# Tuning a nanobody against a thioesterase-like protein

The target is a fluoroacetyl-CoA-specific thioesterase-like domain-containing protein from Actinomycetes, possibly just one domain of it, and the binder is a 122-residue nanobody.

Target sequence: MQIWRTPETVDLLTAAVAPGDRIDRSFEVGAGMLTDHVPGSPPVLSTPALIGLLEDTAAGILRPRLAPGASSVGTWIGVHHRAPALSGDRVDVAATVATVAGRWITFDVTASVAGRVIGNGQVTQTLIRATKA

Starting nanobody: QVQLVESGGGVVQAGGSLRLSCAASGSKLYYYPTAWYRQAPGNVRRLVAAILPSSYFKNYEDSVRGRFTISRDNAENTVSLQMNSLKPEDTAIYYCNVDLTSISSTKSYKSWGQGTQVTVSS

Folding the sequences together gives this model.
């Protein structure tokens, strides 16, 4: 089986991305992001919501650069959920391009509340050509 | 260079409904997190509802959960807020917001509409 060469990335993006390119966003934790699985404890930011914030932020570098007919999709996620966040907390999310391997772009991602890391890891976005049915 | 125009505000009796709409030009809303904020007289602007590009995650302030619904129409490039069971404490100016990213800078910034007034009488 042959590993794909660096393919048509220029055909799927209108501007290149490179290792070190970074996006930062902030989100307020609200009712739709919480879990209450621990009785007697306040609801906390759920792991699925944390992952969603990390992945969406990483994809935010790519979306405005997508060529016509192109999309980016999440294809791998590896995240540690290190600490809780409560309703009303401001979650600061950073995503930095770590590697570019053809259509696969992997980001280092970090989420923090008031400077304390609450989650970190990596996300891979894959560039694809949208299919017409 | 995104312009946001809110509409749908007005005066309504408590228990009534309104639907706010925010039309965007200059970029596609599904690229970015979008939200509605509100500001009551003498208060700071506060988040009401947000929707991520994937539409998997919608976020609501506790006081509106179950009464308000945020939605996005990608074909019309609009974000809407359906407001049901309105209360006098919902009276505020409502603002549409987009969290943009510049291609020439990796910093994000927020773009705002001019706002639409919602007044709920008892």
């Amino acid at each position: 089986m042959q590993i794909w060469r660096t393919p048509e990335t220029v055909d799927l993006l209108t501007a290149a991305v490179a290792p070190g390119d970074r996006i930062d966003r902030s989100f307020e934790v609200g009712a739709g992001m919480l879990t209450d699985h621990v009785p007697g404890s306040p609801p906390v930011l759920s792991t699925p919501a944390l992952i969603g914030l990390l992945e969406d932020t990483a994809a935010g570098i790519l979306r405005p650069r997508l060529a016509p007919g192109a999309s980016s999709v999440g294809t791998w996620i590896g995240v540690h959920h290190r600490a809780p966040a409560l309703s009303g907390d401001r979650v600061d999310v950073a995503a930095t391009v770590a590697t570019v391997a053809g259509r696969w772009i992997t980001f280092d991602v970090t989420a923090s509340v008031a400077g304390r890391v609450i989650g970190n890891g990596q996300v891979t976005q894959t560039l694809i050509r949208a299919t017409k049915a | 260079q995104v312009q946001l125009v809110e509409s749908g505000g007005g005066v309504v009796q408590a228990g009534g409904s309104l639907r706010l709409s925010c039309a965007a030009s200059g970029s596609k809303l599904y690229y970015y997190p979008t939200a509605w904020y509100r500001q009551a007289p003498g208060n700071v602007r506060r988040l009401v509802a947000a929707i991520l590009p994937s539409s998997y995650f919608k976020n609501y302030e506790d006081s509106v959960r179950g009464r308000f619904t945020i939605s996005r129409d990608n074909a019309e490039n609009t974000v809407s807020l359906q407001m049901n069971s309105l209360k006098p404490e919902d009276t505020a100016i409502y603002y549409c917001n987009v969290d943009l990213t510049s291609i020439s800078s990796t910093k994000s910034y927020k773009s705002w509409g001019q706002g639409t007034q919602v007044t709920v009488s008892s």

All structures and binding outcomes here are computed predictions rather than measurements. Residues are numbered sequentially along each chain, not by an antibody scheme.

The site spans a strand, a loop and a helical surface of the target. The nanobody's third binding loop, CDR3, runs along the strand from target Arg22 to Arg25. CDR1 meets target Arg25, Phe27, Arg63 and Pro64, while CDR2 reaches from the target loop around Ala31 to the helix bearing Gly52 and Asp56. Each mutant is built on the running best, initially the starting nanobody, and compared with it.

## S54R

Is S54R a gain, a loss or neutral for binding? It is a large predicted loss.

Binder Ser54, in CDR2, only grazes target Asp56. Arginine might seem a natural partner for that acid, yet the mutant has no reliably modelled binding position. The long, positive side chain may lack room or be repelled by nearby target Arg63. Serine stays.

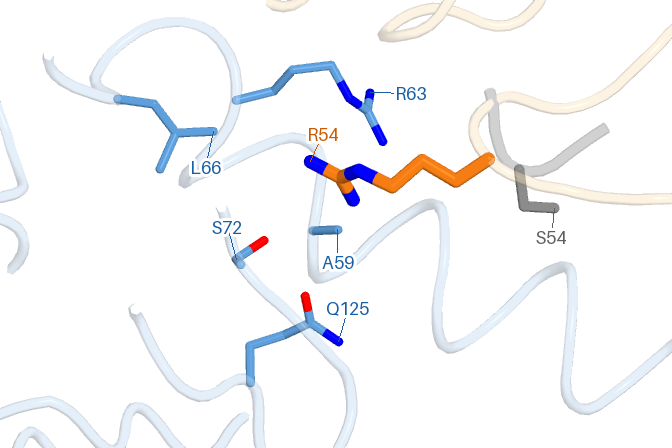
S54R is shown with the old side chain in gray, the new one in orange, and target Ala59, Arg63, Leu66, Ser72 and Gln125 in blue. Each close-up shows one of several predicted models, with close polar atoms joined by dashes; only those that persist from model to model count as bonds in the text.

## N59Y

Can the N59Y mutant out-bind the running best? No, it is predicted to fall far short.

Binder Asn59, in CDR2, hydrogen-bonds to the backbone of target Glu28, Gly30 and Ala31 and rests against Gly30 and Met33. With tyrosine, the complex becomes uncertain. A compact amide can both donate and accept hydrogen bonds at close range, which a bulky ring probably cannot reproduce here.

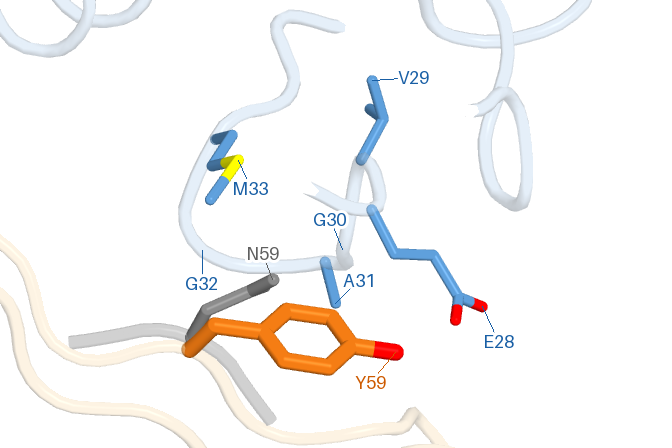
N59Y is shown beside the target stretch from Glu28 to Met33.

## P33Q

Does P33Q raise binding? It doesn't; it lowers predicted binding sharply.

Binder Pro33, in CDR1, nestles against target Arg25 and Phe27, whereas the glutamine mutant finds no convincing fit. The substitution trades a compact, rigid ring for a flexible polar chain, which may spoil both the packing and the local backbone shape.

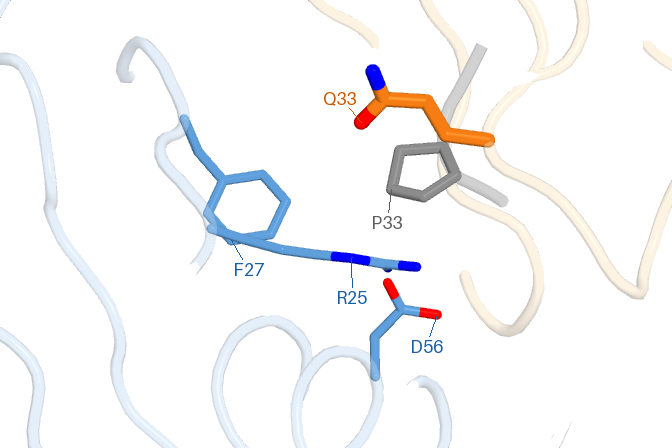
P33Q is shown with target Arg25, Phe27 and Asp56.

## P33Y

Does binding survive P33Y intact? No, it weakens greatly in the prediction.

Tyrosine could in principle stack on target Arg25 or Phe27, the partners of binder Pro33, but no dependable arrangement emerges. An aromatic ring is apparently no replacement for proline's particular shape.

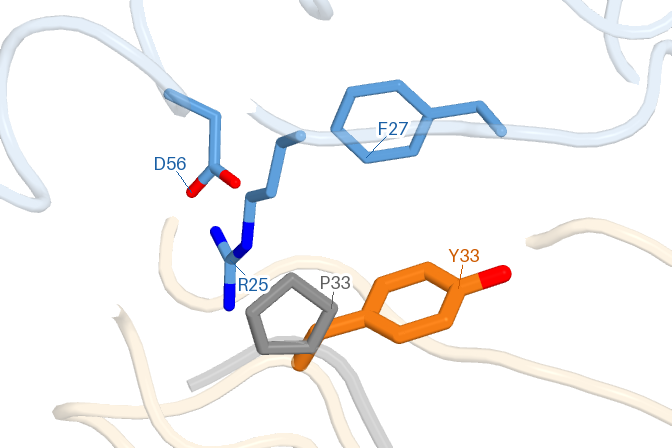
P33Y appears alongside target Arg25, Phe27 and Asp56.

## P33T

Is P33T expected to increase affinity for the target? No; a large decrease is expected.

Threonine is close to proline in size, yet putting it where binder Pro33 meets target Arg25 and Phe27 also leaves the docking unresolved. Excess bulk alone is therefore unlikely to explain this position.

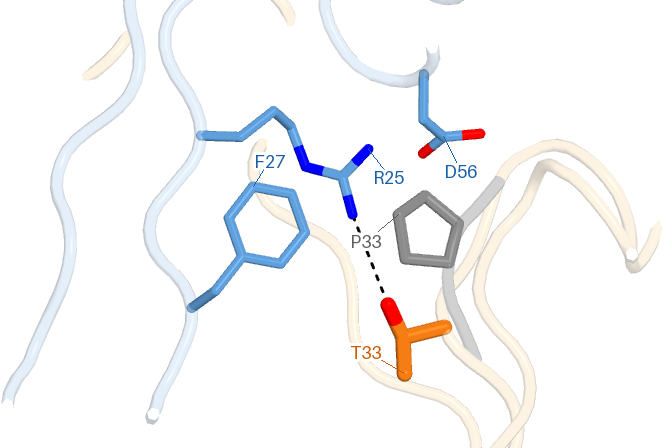
P33T is drawn near target Arg25, Phe27 and Asp56.

## D99I

Would swapping the running best for the D99I mutant improve our binder? No, it would be a major predicted setback.

Binder Asp99, in CDR3, forms a salt bridge with target Arg25, lies against it and hydrogen-bonds to it through its own backbone. The isoleucine mutant cannot be placed with confidence. A likely reason is that a hydrocarbon side chain leaves the arginine's positive charge without its partner.

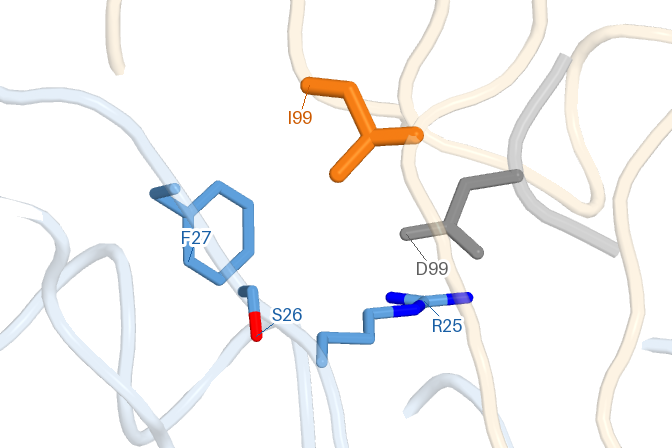
D99I is shown with target Arg25, Ser26 and Phe27.

## P53Y

Does P53Y count as a gain, a loss or neutral? It is a loss in predicted binding.

Binder Pro53, in CDR2, touches target Asp56 and Arg63. Tyrosine keeps the contact with Arg63 but gives up Asp56, suggesting that its ring is too large to settle close to the helix. The running best keeps its proline.

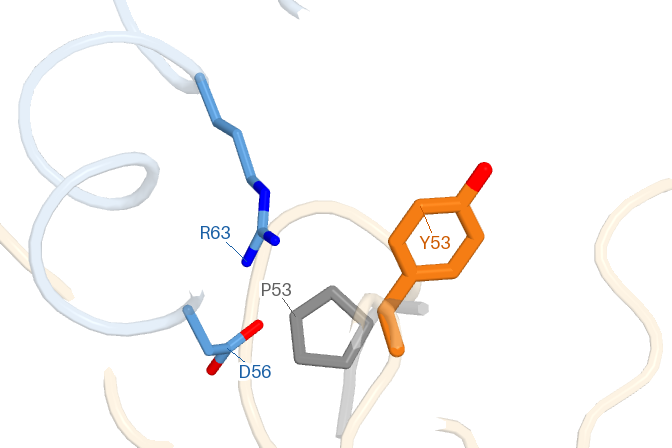
P53Y is shown beside target Asp56 and Arg63.

## Y31N

Can the Y31N mutant bind more tightly than the running best? No, the prediction is roughly a tie.

Binder Tyr31, in CDR1, leans on target Arg63 and Pro64. Asparagine loses Pro64 but stays against Arg63, and its backbone now hydrogen-bonds to that arginine. The changes may offset each other, and the substitution is not carried forward.

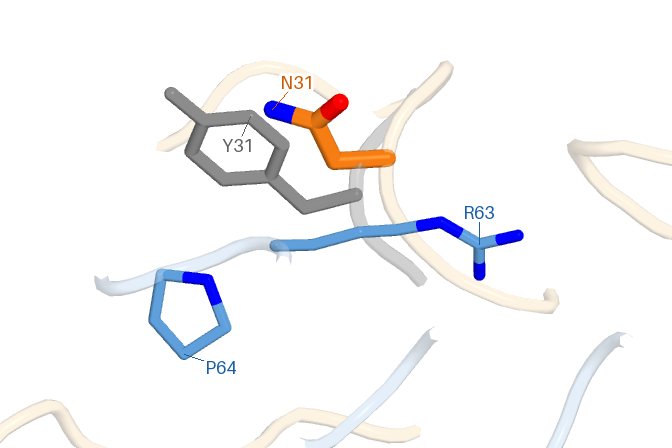
Y31N appears with target Arg63 and Pro64.

## P53V

Does P53V strengthen binding? It doesn't; modelled binding is about flat.

Valine preserves the contacts of binder Pro53 with target Asp56 and Arg63, and neighboring binder Leu52 picks up target Leu53. This position seems able to accept another compact side chain, but the added contact brings no clear benefit, so valine is not adopted.

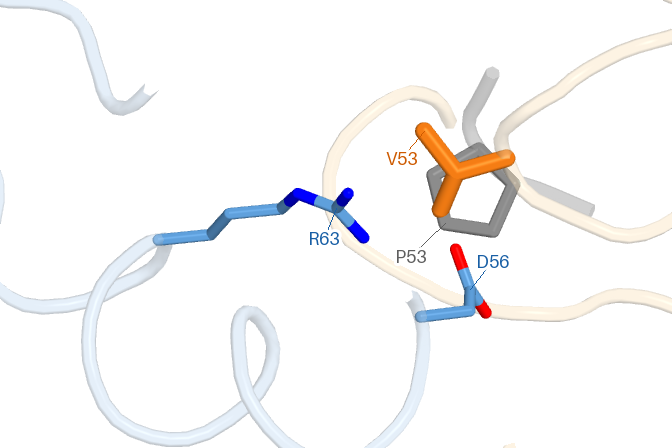
P53V is drawn with target Asp56 and Arg63.

## T101P

Does binding come through T101P intact? No, it is predicted to weaken severely.

Binder Thr101, in CDR3, sits against target Ile23 and hydrogen-bonds to target Arg25. With proline, no trustworthy complex is found. Proline removes both the hydroxyl and the backbone NH and restricts the chain's shape, any of which could disturb CDR3 along the target strand.

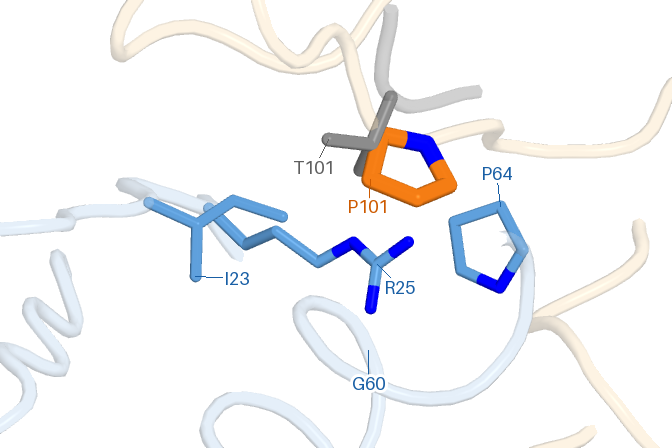
T101P is shown among target Ile23, Arg25, Gly60 and Pro64.

## P33W

Should we expect P33W to increase affinity? No; a steep drop is expected.

Tryptophan puts the largest side chain where binder Pro33 fits against target Arg25 and Phe27, and the nanobody's placement becomes uncertain. Crowding may contribute, but the loss of proline itself is the simpler explanation. The starting nanobody remains the running best.

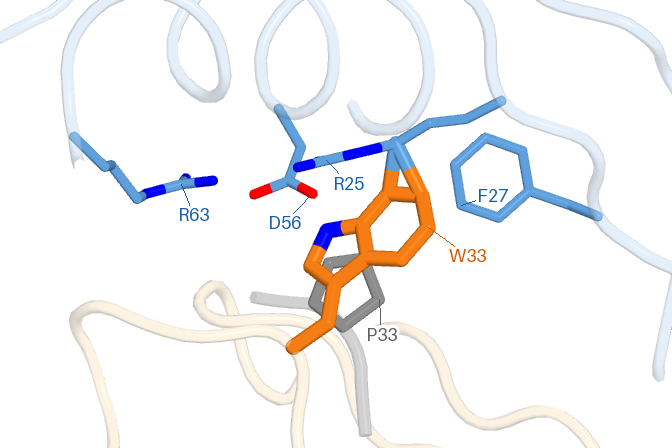
P33W is shown with target Arg25, Phe27, Asp56 and Arg63.

## S104T

Would trading the running best for the S104T mutant give a better binder? Yes, a large improvement is predicted.

Binder Ser104, in CDR3, has no consistent contact with the target, and threonine merely brushes target Arg65. The larger changes occur nearby. Binder Ile103 gains packing against target Asp21 and Ile61, and binder Thr101 now hydrogen-bonds to target Arg25 through its backbone instead of its side chain. Binder Ser108 loses its hydrogen bond to the backbone of target Asp24.

Threonine's branched side chain may favor a loop shape that seats Ile103 more fully. This mutant becomes the running best.

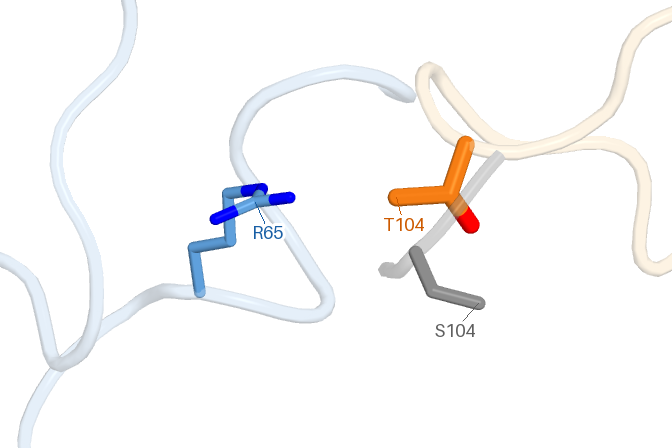
S104T is shown next to target Arg65.

## S102V

Is S102V best described as a gain, a loss or neutral? It is a heavy loss in computed binding.

Binder Ser102, in CDR3, makes only glancing contact with target Arg22 and Ile23, yet the valine mutant has no reliable docked position. Such light contacts do not explain the result, though the loop may need a small or polar residue here. Serine is retained.

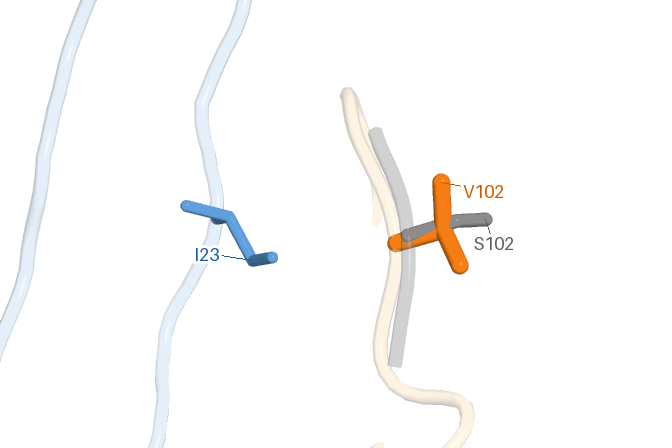
S102V appears beside target Ile23.

## P33A

Can the P33A mutant out-bind the running best? No, it falls well short in the prediction.

Alanine is small and nonpolar, so it should not crowd target Arg25 and Phe27, against which binder Pro33 rests. Even so, no convincing complex forms. With small, polar and aromatic replacements all faring badly, the likeliest requirement is proline's combination of ring shape and backbone restraint.

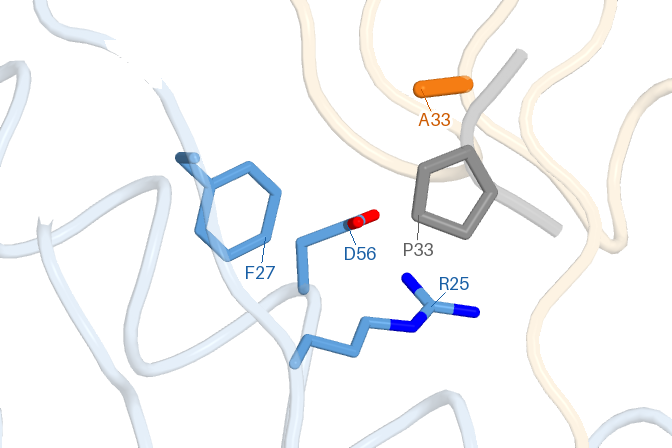
P33A is drawn with target Arg25, Phe27 and Asp56.

## P53A

Does P53A raise binding? It does, according to the prediction.

Like binder Pro53, alanine contacts target Arg63, but packing against target Asp56 gives way to a hydrogen bond from the alanine backbone. Binder Ser54 also gains hydrogen bonds to Asp56 through its backbone and side chain, and binder Leu52 gains contact with target Leu53.

Replacing proline frees a backbone NH, a good partner for a carboxylate. Valine and tyrosine have that NH too and bring no gain, so alanine's small size probably lets CDR2 approach closely enough to use it, although those earlier mutants also lack S104T. P53A joins S104T in the running best.

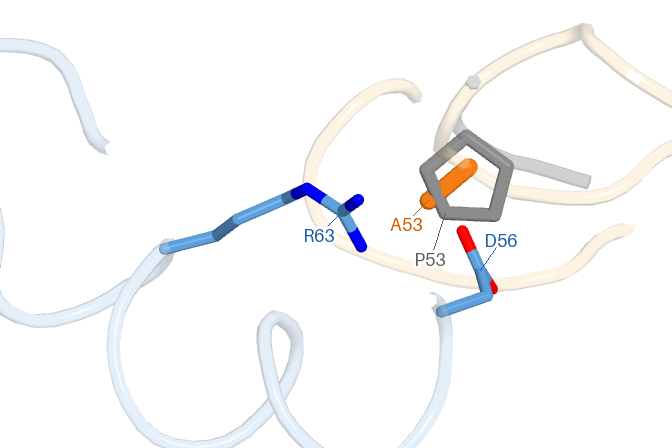
P53A is shown alongside target Asp56 and Arg63.

## T101Q

Does binding hold up under T101Q? No, it is predicted to weaken.

In the running best, the backbone of binder Thr101 hydrogen-bonds to target Arg25. Glutamine lies against target Ile23 instead. Binder Ser108 regains its bond to the backbone of target Asp24, but binder Ile103 loses target Asp21 and Arg22, and binder Ser54 loses its side-chain bond to target Asp56. The longer residue seems to shift CDR3, with effects reaching CDR2. Threonine stays.

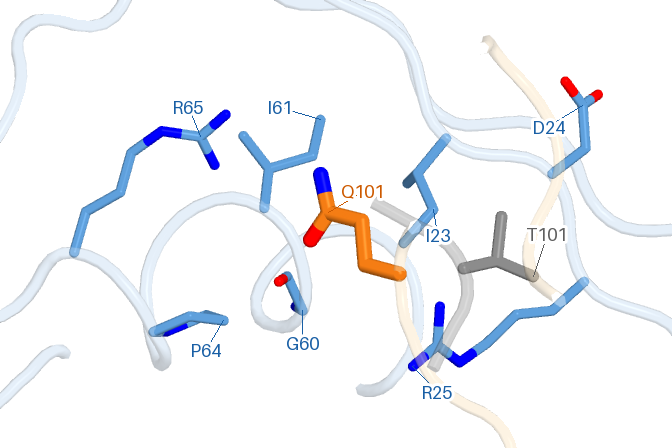
T101Q is shown among target Ile23, Asp24, Arg25, Gly60, Ile61, Pro64 and Arg65.

## Y30E

Is Y30E expected to increase the binder's affinity? Yes, an increase is expected.

Binder position 30, in CDR1, only skims target Arg63 as either tyrosine or glutamate, and binder Ile103 loses a contact with target Ile23. These contacts do not account for the gain. Longer-range attraction between glutamate and target Arg63 is one possibility. The substitution is kept.

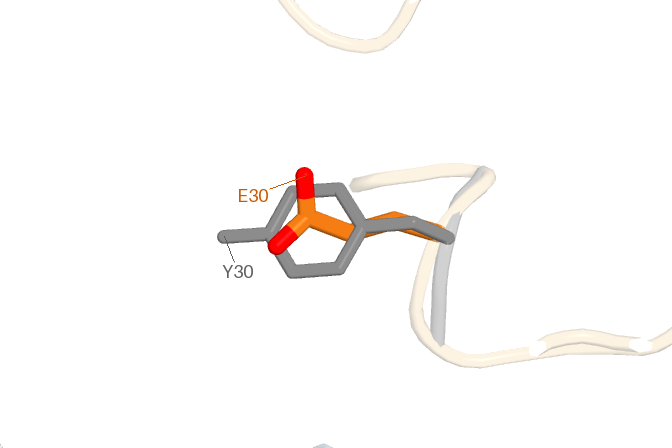
Y30E is shown with no target residue close enough to be drawn.

## S104T, P53A and Y30E together

The best design overall carries these three substitutions and is predicted to bind far better than the starting nanobody, with a confidently modelled interface.

Final nanobody: QVQLVESGGGVVQAGGSLRLSCAASGSKLEYYPTAWYRQAPGNVRRLVAAILASSYFKNYEDSVRGRFTISRDNAENTVSLQMNSLKPEDTAIYYCNVDLTSITSTKSYKSWGQGTQVTVSS

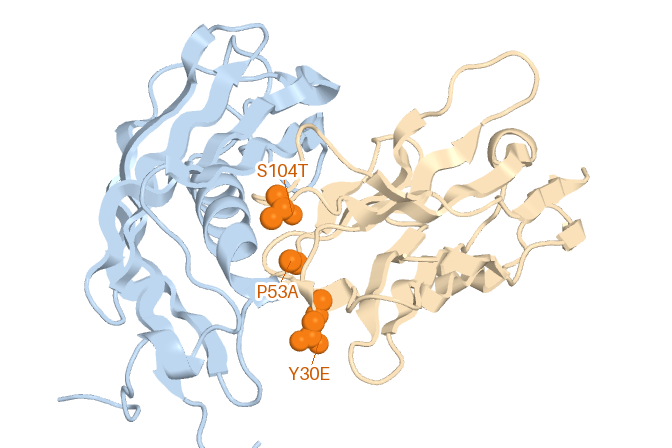
The whole final complex is shown with the target in pale blue, the binder in pale orange and the side chains that differ from the start as orange spheres.

Along the target's strand and loop, the predictions favor keeping the original chemistry. Target Arg25 is held by an acid at binder position 99, threonine at 101 and proline at 33, which also meets target Phe27. The target backbone around Gly30 and Ala31 suits the small amide of binder Asn59.

On the helical surface, they favor a small residue with a free backbone NH at binder position 53 and serine at 54, both bonding to target Asp56. Binder Leu52, Phe57 and Ile103 supply nonpolar packing, although no substitution tests them directly. At the edges, threonine at binder position 104 and glutamate at 30 are favored despite little direct contact, while position 31 accepts tyrosine or asparagine.

The predictions argue against replacing binder Pro33, putting a hydrophobic residue in place of Asp99, or adding bulk at binder positions 53, 54 and 59. In CDR3, they also disfavor proline or glutamine at 101 and valine at 102, where loop shape may matter as much as direct contact.